Biochemist: Which surface of the bacterial Clp protease adapter ClpS does this nanobody cover?

The target is: MTEEKSNQQVQTDVEIKEPSRYNVLFMNDDYTPIDFVQSLLVDIFYHKPDDSEELAKLIHEKGKAIVGTYTYEVAEQKSIESTTMARSAGHPLQVTIEQE

The starting nanobody is: QVQLQESGGGSVQPGGSLTLSCAASGYTDSIKAMGWFRQAPGKENEGVAAILKRSGYTTYADSVKGRFTISRDNAKDTVYLRMNSLKPEDTAIYYCASNGFVFNLNGEWDYWGQGTQVTVSS

Predicted starting complex, target first:
Amino acid sequence: MTEEKSNQQVQTDVEIKEPSRYNVLFMNDDYTPIDFVQSLLVDIFYHKPDDSEELAKLIHEKGKAIVGTYTYEVAEQKSIESTTMARSAGHPLQVTIEQE
Amino acid sequence: QVQLQESGGGSVQPGGSLTLSCAASGYTDSIKAMGWFRQAPGKENEGVAAILKRSGYTTYADSVKGRFTISRDNAKDTVYLRMNSLKPEDTAIYYCASNGFVFNLNGEWDYWGQGTQVTVSS
Repeated sequence: MTEEKSNQQVQTDVEIKEPSRYNVLFMNDDYTPIDFVQSLLVDIFYHKPDDSEELAKLIHEKGKAIVGTYTYEVAEQKSIESTTMARSAGHPLQVTIEQE
Repeated sequence: QVQLQESGGGSVQPGGSLTLSCAASGYTDSIKAMGWFRQAPGKENEGVAAILKRSGYTTYADSVKGRFTISRDNAKDTVYLRMNSLKPEDTAIYYCASNGFVFNLNGEWDYWGQGTQVTVSS
């Protein structure tokens, strides 16, 4: 919710809000290989290799991690792309979206 | 507007080796994955190997694991399939493919080459 406390507030009661943002999360599982997870982080989420390694460790250690934050449409596209690749490769990786 | 050109096919005896090449041209910045597929006479097209452009992550069909290696040279927009320990059942037309979506061996791919014949026989 955008605060409307400045003199710039419009007298017409129009609220200007930024688009909602959505987190994409990867969930840890016992079957999806860590190097496959890293490849998705590089190829779909454009993380650098070192950042992808750290993030994959975080997913393993915490059970899940946010891998990117986007508008809903972009988050949905990347979640679908990740899930599609995982299933084609025979991996059960779970990818979810939640509002930030 | 991606064009793919395969080369390197031929005839070998069982146990032999061949390396296939596939050069991409056109809108190659759109490519996220490249792969090799094959079709034997009377059979459906099957995925053999694929590689992701940015990460270099590879996947293989079970029937070729340990015998085939896919690799890439991003400076030349080229992928290679090194085929070792070839068997008669590897006889097929091999097709290069590229995809602007993150790949899968069982999915549809955007662009295809013309194919190159590999024949393994005594």

Structural biologist: Mainly two helical stretches, ClpS Asp35 to Ile44 and Gln77 to Ala89, where acidic and hydrophobic side chains mingle. All structures and binding effects here are computed, not measured. Numbering runs sequentially along each chain, with no antibody scheme.

Biochemist: The first candidate changes Val102 to Trp and Asn104 to Glu in the nanobody's CDR3. What happens?

Structural biologist: Val102 rests against ClpS Ile44, Glu81 and Met85, and Asn104 hydrogen-bonds to ClpS Ser88. The pair ranks lower, with no reliable placement. Tryptophan's bulk or an added negative charge on this acidic surface could be responsible.

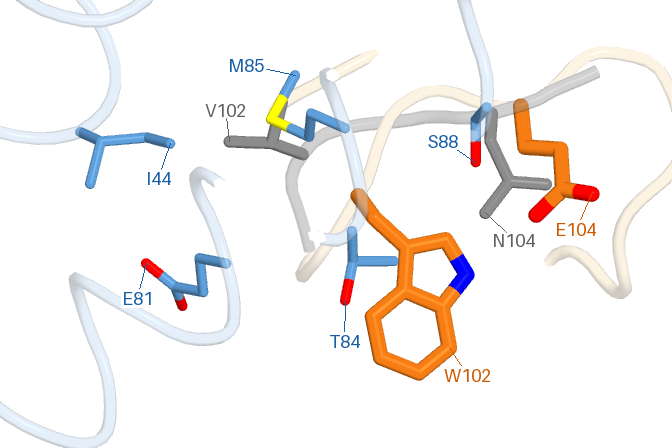
Val102 to Trp and Asn104 to Glu near ClpS Ile44, Glu81, Met85 and Ser88, with old side chains gray, new ones orange and target residues blue. Each close-up shows one of several predicted models, with close polar atoms joined by dashes; the text follows the consensus of the predictions, so the two can differ.

Biochemist: What about Phe103 to Lys with Asn104 to Arg?

Structural biologist: Phe103 touches ClpS Met85, next to Asn104's bond with ClpS Ser88. This candidate comes out behind the start in the prediction. Its position is uncertain, but two charged side chains may replace those neutral contacts poorly.

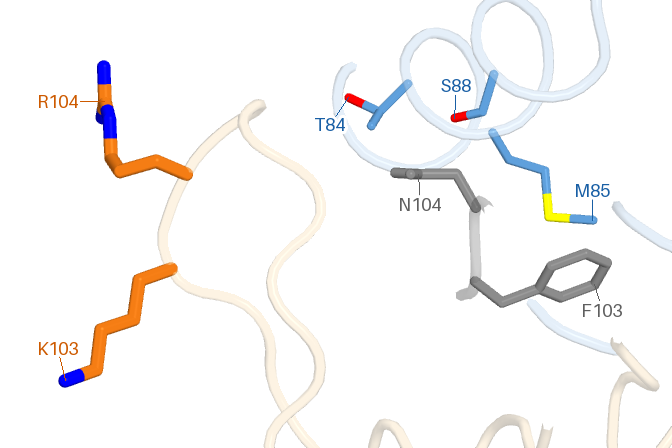
Phe103 to Lys and Asn104 to Arg, overlaid on the earlier pose by ClpS Thr84, Met85 and Ser88.

Biochemist: And Phe103 to Leu alone?

Structural biologist: Replacing the ring that meets ClpS Met85 gives a poorer predicted binder. No dependable pose emerges, though hydrophobicity alone seems insufficient here.

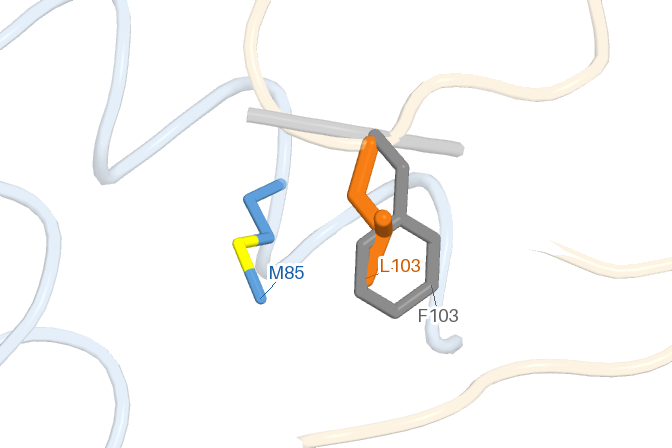
Phe103 to Leu beside ClpS Met85.

Biochemist: How do Lys32 to Arg in CDR1 and Lys53 to Arg in CDR2 fare?

Structural biologist: Lys32 forms a salt bridge with ClpS Glu81, while Lys53 only grazes ClpS Asp43. The candidate ranks higher and becomes the working design. Arg32 keeps the bridge and reaches ClpS Met85, while Arg53 stays peripheral. Nanobody Phe103 and Asn104 gain backbone-mediated hydrogen bonds with ClpS Ser88, although Val102 loses its packing. Arg32's broader charged group may help, but neither mutation is isolated.

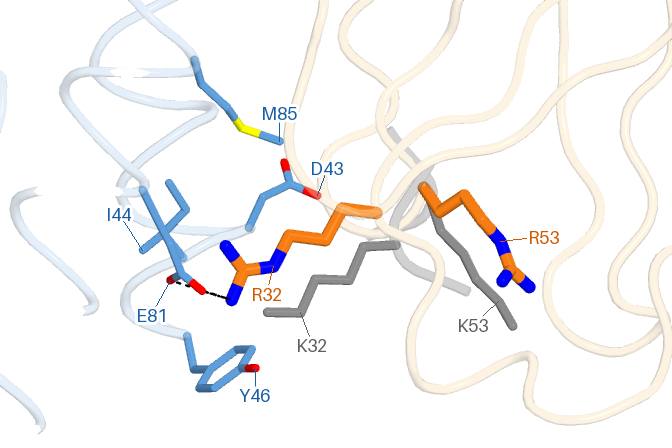
Lys32 to Arg and Lys53 to Arg with ClpS Asp43, Glu81 and Met85.

Biochemist: What follows from Ser55 to Thr with Phe103 to Gln?

Structural biologist: Ser55 nestles against ClpS Ser39 and Val42 and hydrogen-bonds to Asp43; Phe103's backbone bonds to ClpS Ser88. The pair is predicted to be very damaging. It cannot be placed reliably, but threonine's extra methyl might crowd a tight site.

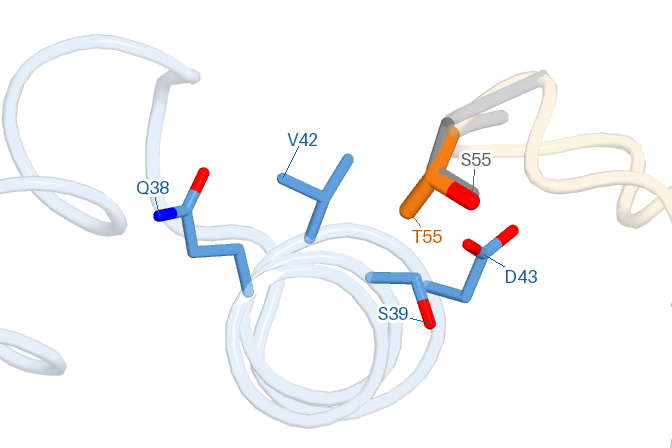
Ser55 to Thr, overlaid on the earlier pose by ClpS Ser39, Val42 and Asp43.

Biochemist: And Phe101 to Leu, in CDR3?

Structural biologist: Phe101 lies against ClpS Ile80, Glu81 and Thr84. Leucine comes out far ahead in the prediction and joins the working design. It keeps the contacts with ClpS Glu81 and Thr84, and nanobody Val102 now meets ClpS Ser88. A smaller hydrophobic group probably lets the loop settle better against the helix.

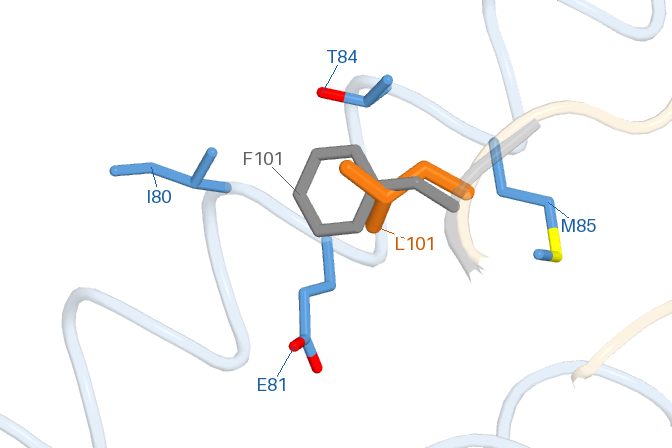
Phe101 to Leu against ClpS Ile80, Glu81 and Thr84.

Biochemist: What about Arg32 to Tyr with Tyr57 to Ile?

Structural biologist: Arg32 pairs with ClpS Glu81 and touches Met85, while Tyr57 in CDR2 covers ClpS Asp35, Phe36 and Ser39. This ranks far lower, with no trustworthy pose. Losing the charge, the broad ring, or both could explain it.

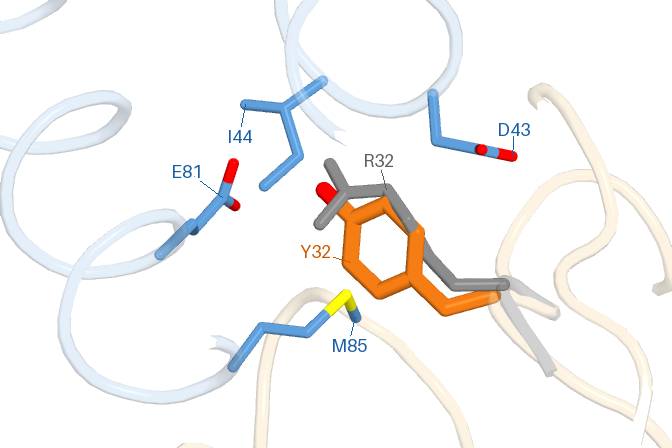
Arg32 to Tyr, overlaid on the earlier pose by ClpS Asp43, Glu81 and Met85.

Biochemist: How does Leu52 to Met do?

Structural biologist: Leu52, in CDR2, spans ClpS Asp43 and Met85. The mutant is a poorer predicted binder. Methionine touches the same residues, so the contacts don't explain the drop.

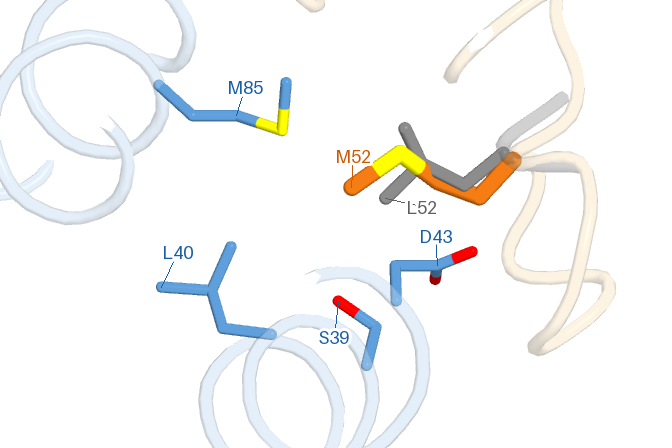
Leu52 to Met near ClpS Asp43 and Met85.

Biochemist: And Ala33 to Ile with Gly100 to Arg?

Structural biologist: Ala33 in CDR1 has no lasting target contact, and Gly100 in CDR3 just brushes ClpS Met85. The pair is predicted to be advantageous and is carried forward. Arg100 adds a salt bridge to ClpS Glu81, while Ile33 skims ClpS Met85. Elsewhere, nanobody Arg54, Leu101 and Phe103 gain contacts with ClpS Val42, Ser88 and Ala89 respectively, as nanobody Arg32 and Val102 lose some packing. The new bridge plausibly helps, though Ile33 may contribute.

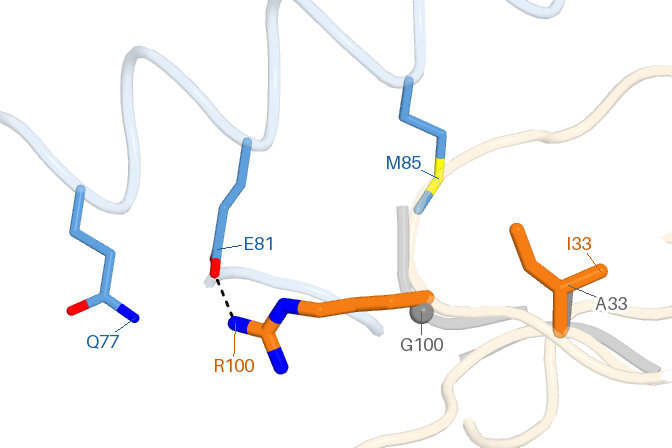
Ala33 to Ile and Gly100 to Arg with ClpS Gln77, Glu81 and Met85.

Biochemist: What does Leu52 to Met do in this new background?

Structural biologist: Leucine still contacts ClpS Asp43 and Met85. This time methionine is predicted to be tolerated, ranking about level, so the working design keeps leucine. Met52 additionally reaches ClpS Phe36 and Ser39, without evident benefit. Its effect seems to depend on its surroundings.

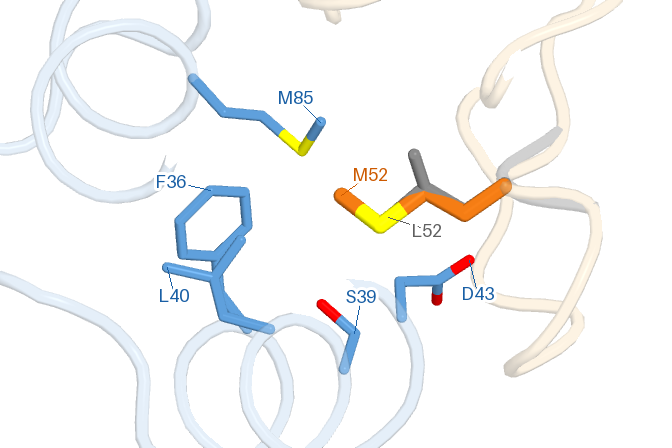
Leu52 to Met among ClpS Phe36, Ser39, Asp43 and Met85.

Biochemist: How about Arg32 to Glu with Ser55 to Gly?

Structural biologist: Arg32 now bonds to the backbone of ClpS Asp43 as well as bridging to Glu81, and Ser55 also bonds to that aspartate. The candidate falls far behind in the prediction, its placement unresolved. Glutamate probably repels these acids, and glycine has no hydroxyl to offer.

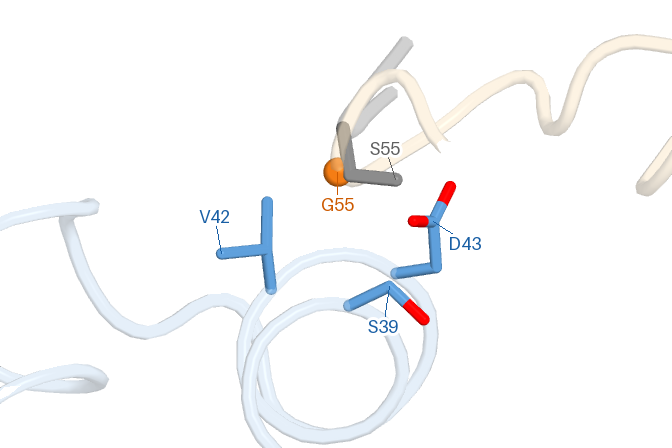
Ser55 to Gly, overlaid on the earlier pose by ClpS Ser39, Val42 and Asp43.

Biochemist: And Tyr57 to Phe with Asn104 to Arg?

Structural biologist: Tyr57 sits on ClpS Asp35, Phe36 and Ser39; Asn104 bonds to the backbone of ClpS Ser88. This is a much poorer predicted binder, without a convincing pose. The lost hydroxyl or arginine's length could be at fault.

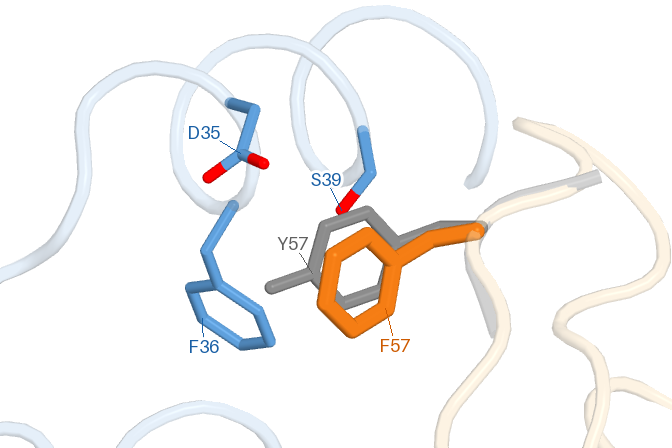
Tyr57 to Phe, overlaid on the earlier pose by ClpS Asp35, Phe36 and Ser39.

Biochemist: What if Tyr57 to Phe comes with Arg100 to Lys?

Structural biologist: Tyr57 covers that same patch, and Arg100 pairs with ClpS Glu81. The combination ranks far lower. Phe57 keeps the ring contacts, but Lys100 loses the bridge and merely grazes ClpS Met85. Nanobody Arg32 also loses its bond to ClpS Asp43, among other shifts. Arginine's reach and geometry may matter, although the missing hydroxyl could too.

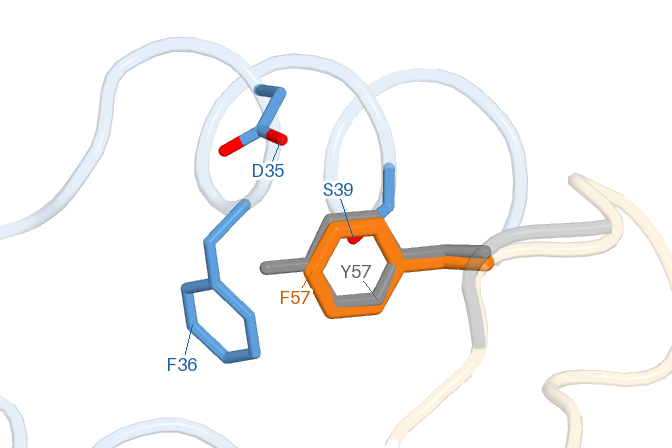
Tyr57 to Phe against ClpS Asp35, Phe36 and Ser39.

Biochemist: What about Ile33 to Leu with Tyr57 to Gly?

Structural biologist: Ile33 hardly meets ClpS Met85, whereas Tyr57 lies across ClpS Asp35, Phe36 and Ser39. These mutations are predicted to be severely damaging. The pose is uncertain, but removing the ring probably leaves that patch uncovered.

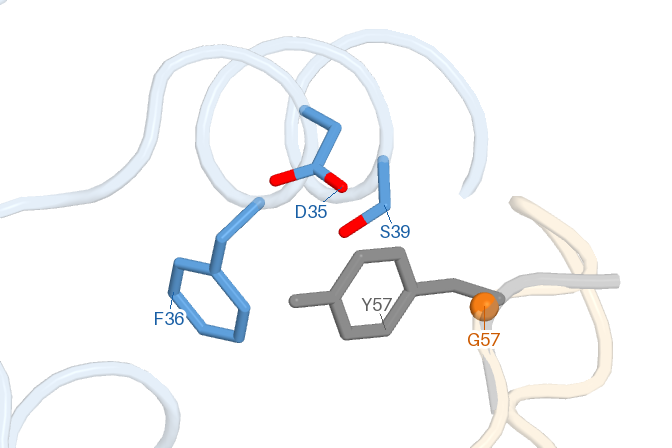
Tyr57 to Gly, overlaid on the earlier pose by ClpS Asp35, Phe36 and Ser39.

Biochemist: And Leu52 to Gly with Val102 to Thr?

Structural biologist: Leu52 leans on ClpS Asp43 and Met85; Val102 lightly touches ClpS Ser88. The pair comes out far behind in the prediction and has no reliable placement. Glycine may leave a cavity, while threonine's share is unknown.

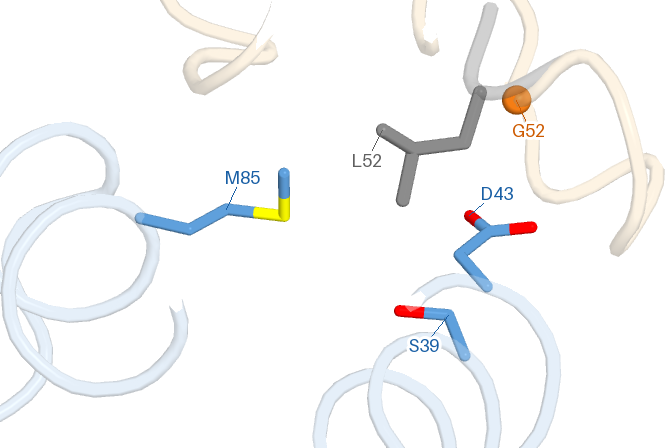
Leu52 to Gly near ClpS Ser39, Asp43 and Met85.

Biochemist: How does Met34 to Tyr fare?

Structural biologist: This CDR1 residue makes no consistent contact with ClpS. The mutant ranks far lower. Tyrosine makes none either, but Leu101 loses its bond to ClpS Ser88 and Phe103 its contact with ClpS Ala89. The larger ring may disturb the nanobody's interior and shift CDR3.

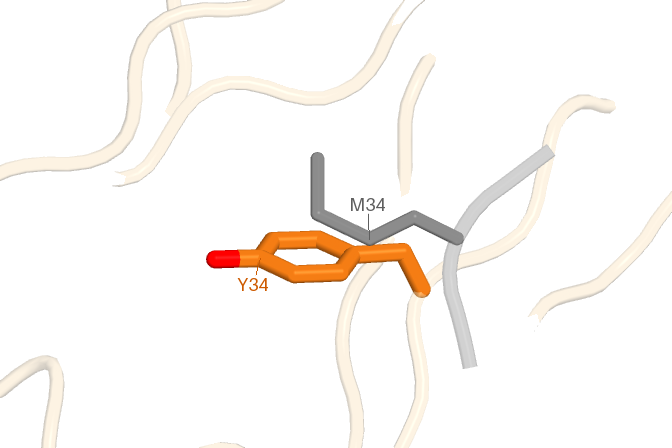
Met34 to Tyr, with no target residue near enough to draw.

Biochemist: And Arg32 to Lys with Ser55 to Ala?

Structural biologist: Both existing residues hydrogen-bond to ClpS Asp43, and Arg32 also pairs with ClpS Glu81. The result is a far poorer predicted binder with an uncertain pose. Charge is preserved, so hydrogen bonding at either position may be what is missing.

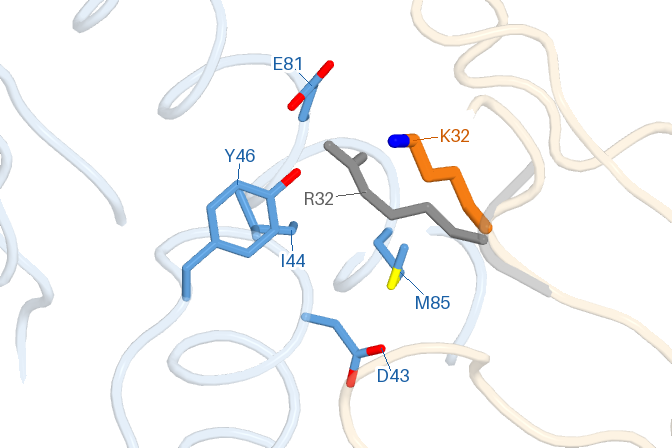
Arg32 to Lys, overlaid on the earlier pose by ClpS Asp43, Glu81 and Met85.

Biochemist: Which design ranks highest overall?

Structural biologist: The working design carrying Lys32 to Arg, Ala33 to Ile, Lys53 to Arg, Gly100 to Arg and Phe101 to Leu. It is a far better predicted binder than the start, with a confidently modelled interface.

Its sequence is: QVQLQESGGGSVQPGGSLTLSCAASGYTDSIRIMGWFRQAPGKENEGVAAILRRSGYTTYADSVKGRFTISRDNAKDTVYLRMNSLKPEDTAIYYCASNRLVFNLNGEWDYWGQGTQVTVSS

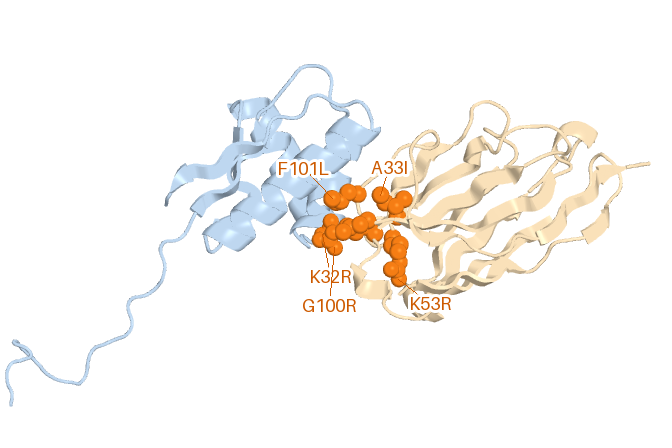
The final complex, with ClpS pale blue, the nanobody pale orange and side chains that differ from the start as orange spheres.

Biochemist: So what does ClpS want from a binder?

Structural biologist: The predictions favor arginines at nanobody positions 32 and 100, both pairing with ClpS Glu81. In CDR2, they favor a small hydroxyl at 55 for ClpS Asp43, supported by nanobody Arg54, a hydrophobic side chain at 52 against ClpS Met85, and tyrosine at 57 over ClpS Asp35, Phe36 and Ser39. In CDR3, they prefer leucine at 101 but phenylalanine at 103, which join Asn104 in hydrogen bonding around ClpS Ser88.

They disfavor a bulky ring at 34, and candidates that add acids, strip interface side chains down to glycine or put charge at 104. Those last patterns come from paired mutations, so each position's share remains an inference.